Q: The target is human Barrier-to-autointegration factor-like protein.

Target sequence: MDNMSPRLRAFLSEPIGEKDVCWVDGISHELAINLVTKGINKAYILLGQFLLMHKNEAEFQRWLICCFGATECEAQQTSHCLKEWCACFL

Starting minibinder: NARAEILAEGDRDSGGLEADEQRRRFKDLFKRLFDAAEVELDAVKAAKPPGEPLTGQEIKDVMKPYLDVELQLHAMQNALVAAAEARS

This is the structural model for those sequences.
Amino acid sequence: MDNMSPRLRAFLSEPIGEKDVCWVDGISHELAINLVTKGINKAYILLGQFLLMHKNEAEFQRWLICCFGATECEAQQTSHCLKEWCACFL
Amino acid sequence: NARAEILAEGDRDSGGLEADEQRRRFKDLFKRLFDAAEVELDAVKAAKPPGEPLTGQEIKDVMKPYLDVELQLHAMQNALVAAAEARS
């Protein structure tokens, strides 16, 4: 079933490269500001954190919520986006 | 280093491979590339005091060279897949 959001589809259609963090599905404008304030301004930095957590979605979601004020929905969308990227490209 | 080895493998003569074979070959190279990035992230974390998280800058410094390689590999993949499709 093709239920992929347009944002997720766009993210998966290109290499990560130098994309800003707001390209990652689930990253709202407010969440992006919080991340950029802490130096996480590029999508590849967020991917690095996900890899550092060994693709543990629950731990990654908790980190986004506790440290950056993500909602549970935002955290779930973000972790799903990165997990799908890893599944497609790795 | 791992990045140089992976780039060399991507650039190796692979004439005659079909498009799907090229896609599988490059997918293996991407996996190896990001596995190596994960190992380096783990090494940087291990060098820090226990419980101290990596900063965004520390993660950036590890990841940047790997993303540079990702872009190069993607260009190689695109060219080789296109050439294979043109032959089929």

A: Every structure and binding outcome here is a computed prediction, not a measurement.

Q: How does L41S+K64Y fare against the starting design, our first template?

A: It is predicted to fare far worse. Binder Leu41, in helix 2, rests against target Gly48, while the smaller serine meets Leu52 instead. In helix 3, binder Lys64 gives up a salt bridge to target Glu18 for a tyrosine that only grazes the surface. Either loss could be responsible.

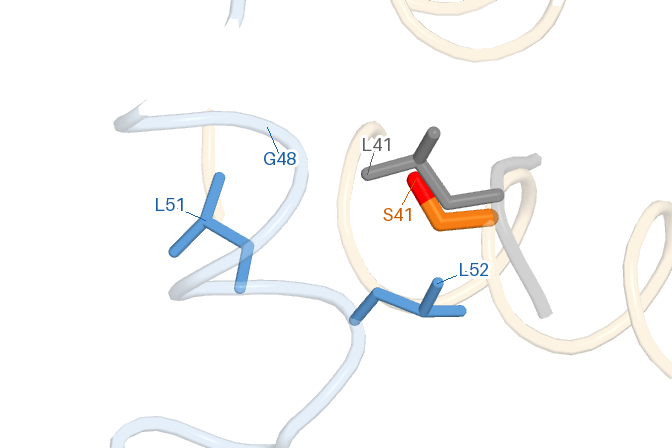
L41S near target Gly48, Leu51 and Leu52, with the old side chain gray, the new one orange and target residues blue. Dashes in these pictures mark polar contacts in a single prediction; the text counts only contacts that most of the models share.

Q: After F30R+E38R+K64E, does binding go down?

A: No, predicted binding goes up, and this becomes the template. Binder Phe30 hardly reaches the target, whereas Arg30 lies against target Phe89 and hydrogen-bonds to its backbone. Binder Arg38 stays against target Leu51 and His54, without glutamate's hydrogen bond. Binder Glu64 bonds to target Tyr44 but faces the like charge of Glu18. No single mutation can take the credit.

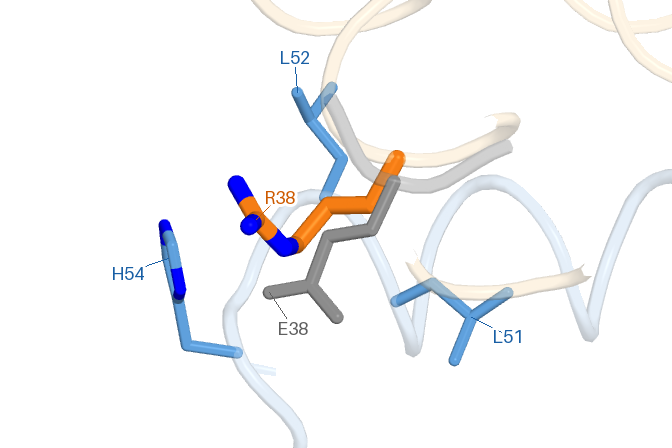
E38R beside target Leu51, Leu52 and His54.

Q: If K27F+I59H+L67F were built, would it beat the template?

A: Probably not; it is expected to fall far short. Phenylalanine cannot form binder Lys27's hydrogen bond to the backbone of target Ala87. Binder His59 adds a bond to target Gln49, and binder Phe67 reaches target Leu47, but binder Phe34 loses target Leu47 and Leu51. The added bulk may disturb the neighboring fit.

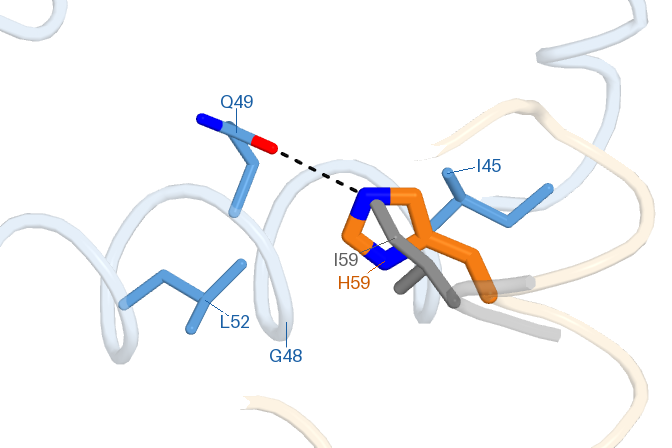
I59H among target Ile45, Gly48, Gln49 and Leu52.

Q: Does R30A+M76Q hold the target more tightly?

A: Seemingly not; its modeled grip loosens. Alanine is too short to keep binder Arg30's hold on target Phe89, and binder Glu64's bond to target Tyr44 also goes. Binder position 76 has no lasting target contact either way, so losing the arginine is the likelier cause.

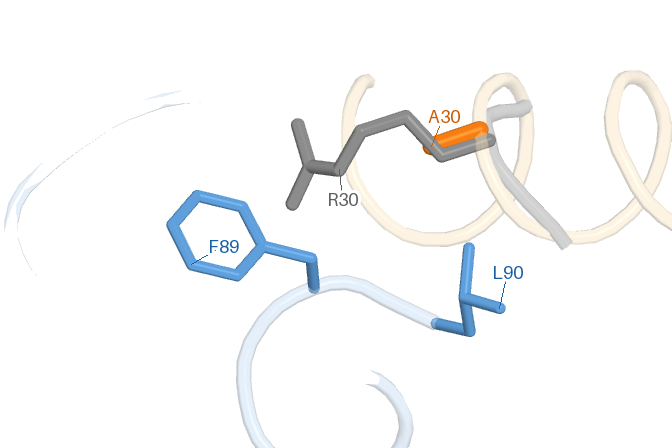
R30A next to target Phe89 and Leu90.

Q: How does M63A+E64M compare with the template?

A: It fares far worse in the prediction. Binder Met63 spans target Tyr44, Leu47 and Gly48, while alanine reaches only Tyr44, probably leaving a hollow. Binder Met64 removes the like charge near target Glu18 but also the hydrogen bond to Tyr44.

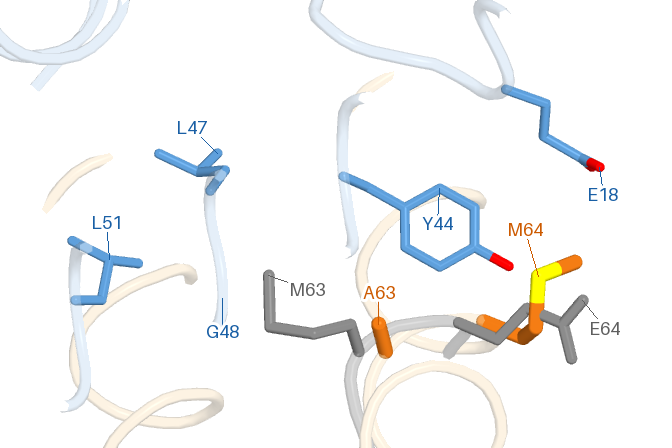
M63A+E64M with target Glu18, Tyr44, Leu47, Gly48 and Leu51.

Q: Does binding drop with E64K+L71R?

A: No, it is predicted to rise, making this the new template. Binder Lys64 recovers its salt bridge with target Glu18. Binder Leu71 touches target Pro15, whereas Arg71 finds no stable partner. Replacing repulsion with attraction is a plausible gain, but this variant does not separate the mutations.

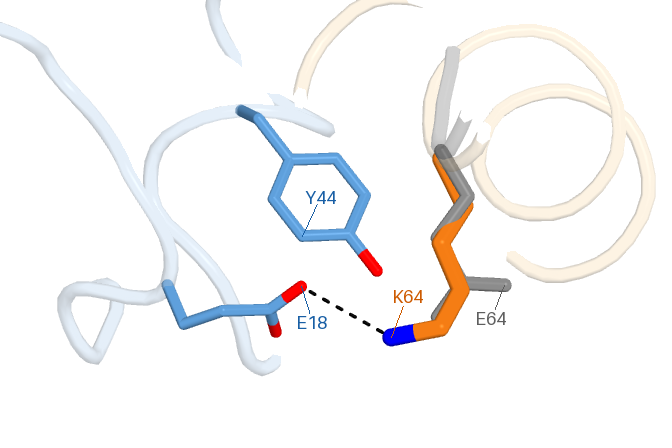
E64K near target Glu18 and Tyr44.

Q: Would K31R+K64E, once built, outdo the template?

A: Probably not; they are predicted to be about even, so the template stays. Either side chain at binder position 31 rests on target Leu90. Binder Glu64 trades the bridge to target Glu18 for contact and a hydrogen bond with Tyr44. That cautions against crediting the previous gain to the salt bridge alone.

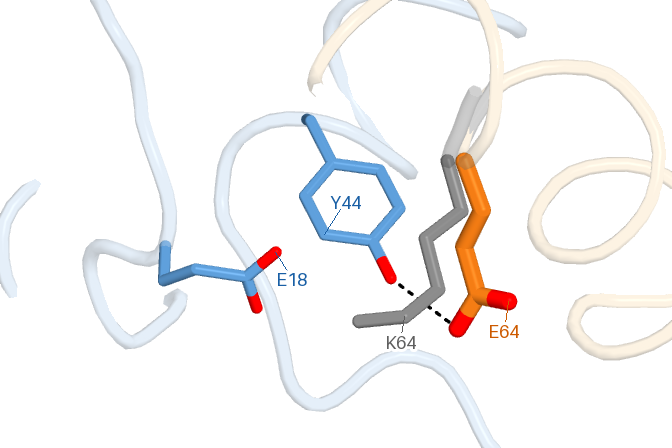
K64E near target Glu18 and Tyr44.

Q: Is the grip tighter with K27Y+K60Q?

A: Apparently not; it is computed to be far looser. Binder Tyr27 reaches target Cys88 and bonds to the backbone of Leu90 rather than Ala87, while binder Arg30 loses its hold on target Phe89. Binder Gln60 keeps lysine's contacts with target Tyr44 and Ile45, so suspicion falls on the ring at 27.

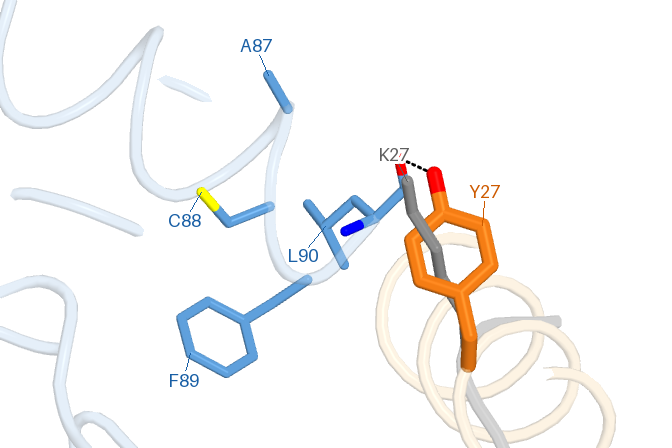
K27Y beside target Ala87, Cys88, Phe89 and Leu90.

Q: How does K31R+K60D+E70G fare?

A: About equally, by prediction, and it is not carried forward. Binder Arg31 keeps target Leu90, and binder Asp60 adds a hydrogen bond to target Tyr44. Glycine gives up binder Glu70's contact with target Pro15 and its bonds to the Ile16 and Gly17 backbone, and binder Lys64's salt bridge goes too. Gains and losses may cancel, or each may be small.

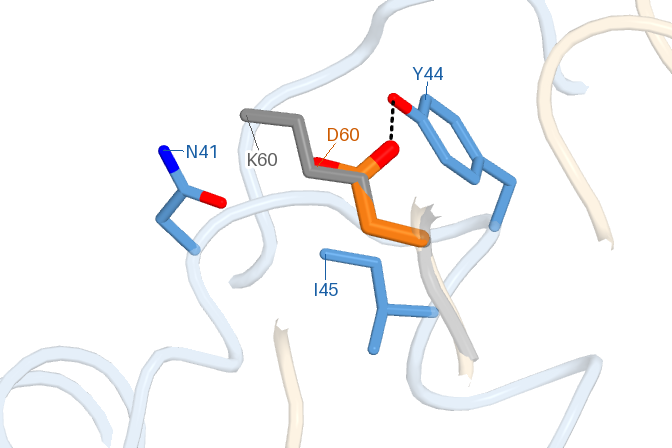
K60D with target Asn41, Tyr44 and Ile45.

Q: Does K60D+L67V lower binding?

A: No, predicted binding rises slightly, and this variant becomes the template. Binder Asp60 again bonds to target Tyr44, whose hydroxyl suits a carboxylate. Binder Val67, though smaller than leucine, still meets target Ile16, Gly17 and Tyr44. The new bond may help, but its effect is not isolated.

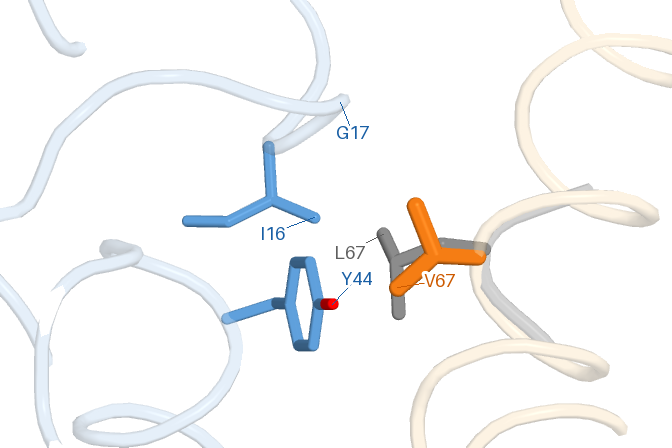
L67V against target Ile16, Gly17 and Tyr44.

Q: Assuming R30V+R38N were made, would it beat the template?

A: Probably not; it is expected to fall slightly short. Binder Val30 loses the backbone bond to target Phe89, and binder Lys27 loses its bond to target Ala87. Binder Asn38 leaves target His54 but bonds to the backbone of Leu51, perhaps offsetting some of the cost.

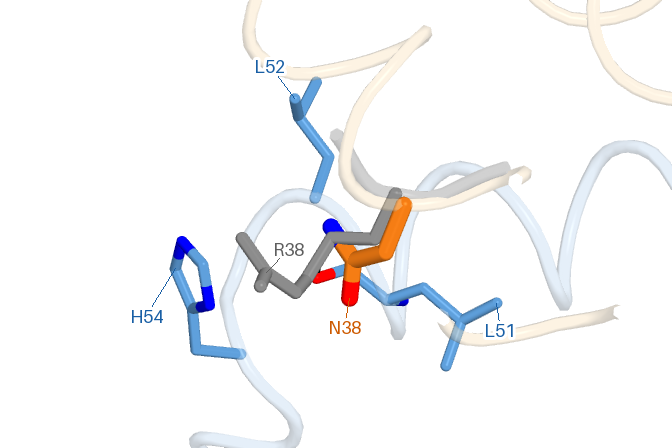
R38N beside target Leu51, Leu52 and His54.

Q: Does K31R+D60S+E70G hold on more firmly?

A: Seemingly not; its modeled grip stays similar, and the template stands. Binder Ser60 preserves the hydrogen bond to target Tyr44, while binder Arg31 only brushes target Leu90. Binder Gly70 again sheds the bonds to target Ile16 and Gly17, suggesting that they are dispensable.

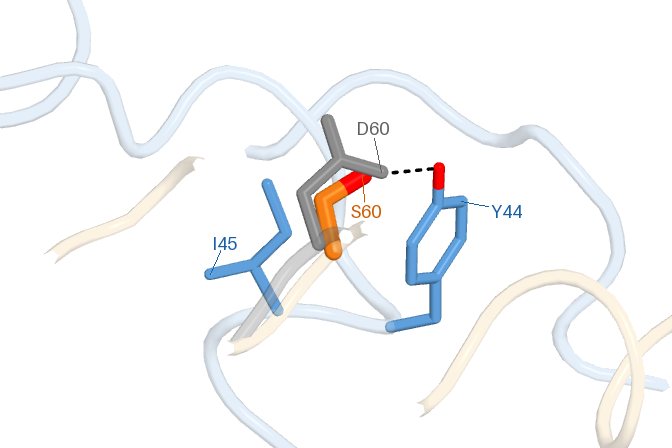
D60S next to target Tyr44 and Ile45.

Q: How does K27V+L54Y+E70F do against the template?

A: It is predicted to do far worse. Binder Val27 loses target Ala87 and Phe89 and scarcely reaches Leu90. In the binder's loop, Tyr54 meets target Leu52 as leucine does. Binder Phe70 swaps backbone bonds for contact with target Trp85 and Phe89, while binder Arg38 leaves target Leu51 and His54. The blame may be shared.

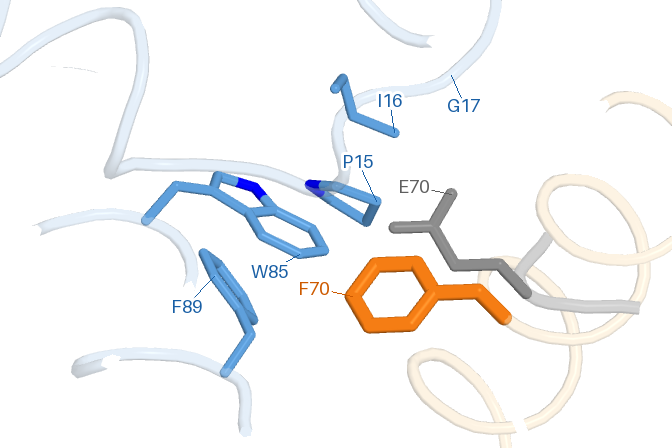
E70F among target Pro15, Ile16, Gly17, Trp85 and Phe89.

Q: After K27Y+K31Y, does binding go down?

A: Yes, predicted binding falls sharply. Binder Tyr27 bonds to the backbone of target Ala87 and Leu90, and binder Tyr31 stays on Leu90, yet binder Arg30 loses its bond to target Phe89. Since the Ala87 bond survives, its loss cannot explain every setback involving position 27. Lysine's charge or flexibility may matter.

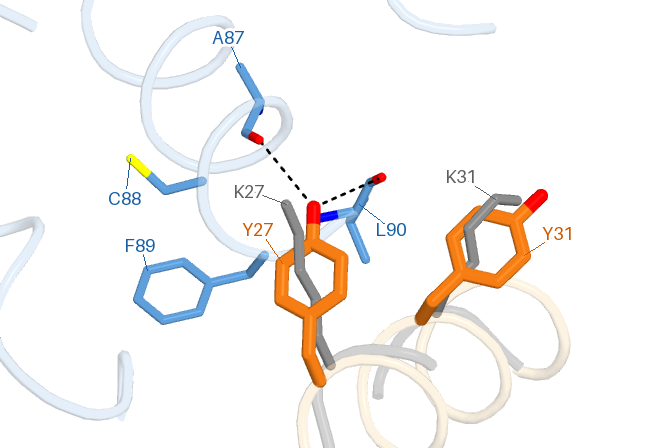
K27Y+K31Y beside target Ala87, Cys88, Phe89 and Leu90.

Q: Which design ranks best overall?

A: The template carrying F30R+E38R+K60D+L67V+L71R, with binder Lys64 as at the start. It is predicted to bind far better than the starting design, and its interface is modeled with confidence.

Its sequence: NARAEILAEGDRDSGGLEADEQRRRFKDLRKRLFDAARVELDAVKAAKPPGEPLTGQEIDDVMKPYVDVERQLHAMQNALVAAAEARS

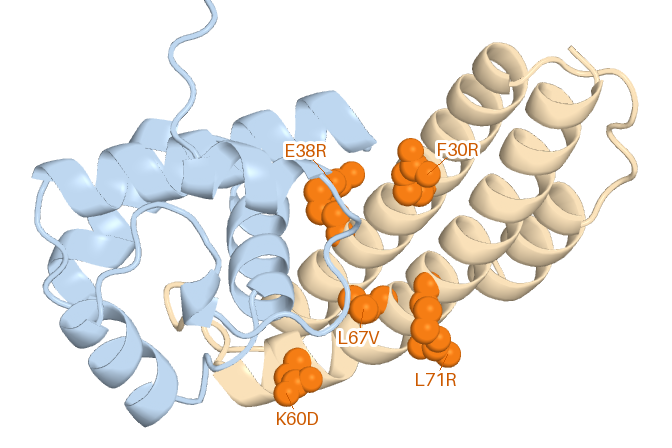
The whole final complex, with the target pale blue, the binder pale orange and side chains that differ from the start as orange spheres.

Q: What does this target want from a binder?

A: The predictions favor a hydrophobic center, with binder Phe34, Leu41, Ile59 and Met63 covering the target helix from Tyr44 to Leu52. Variants that shrink 41 or 63, or put histidine at 59, rank far lower, though each carries other mutations.

At the target's end, from Ala87 to Leu90, they favor long, flexible, positive side chains that can bond to backbone: binder Lys27 and Arg30. Elsewhere on the binder, the preferred design has arginine at 38 and 71, a short hydrogen-bonding residue at 60 facing target Tyr44, and a compact hydrophobic one at 67. Contacts do not explain any benefit from Arg71.

Binder position 31 appears to accept lysine or arginine, 64 lysine or glutamate, and 70 glutamate or glycine. The predictions argue against rings or valine at 27, short side chains at 30, and bulky additions that gain contacts while their neighbors lose them.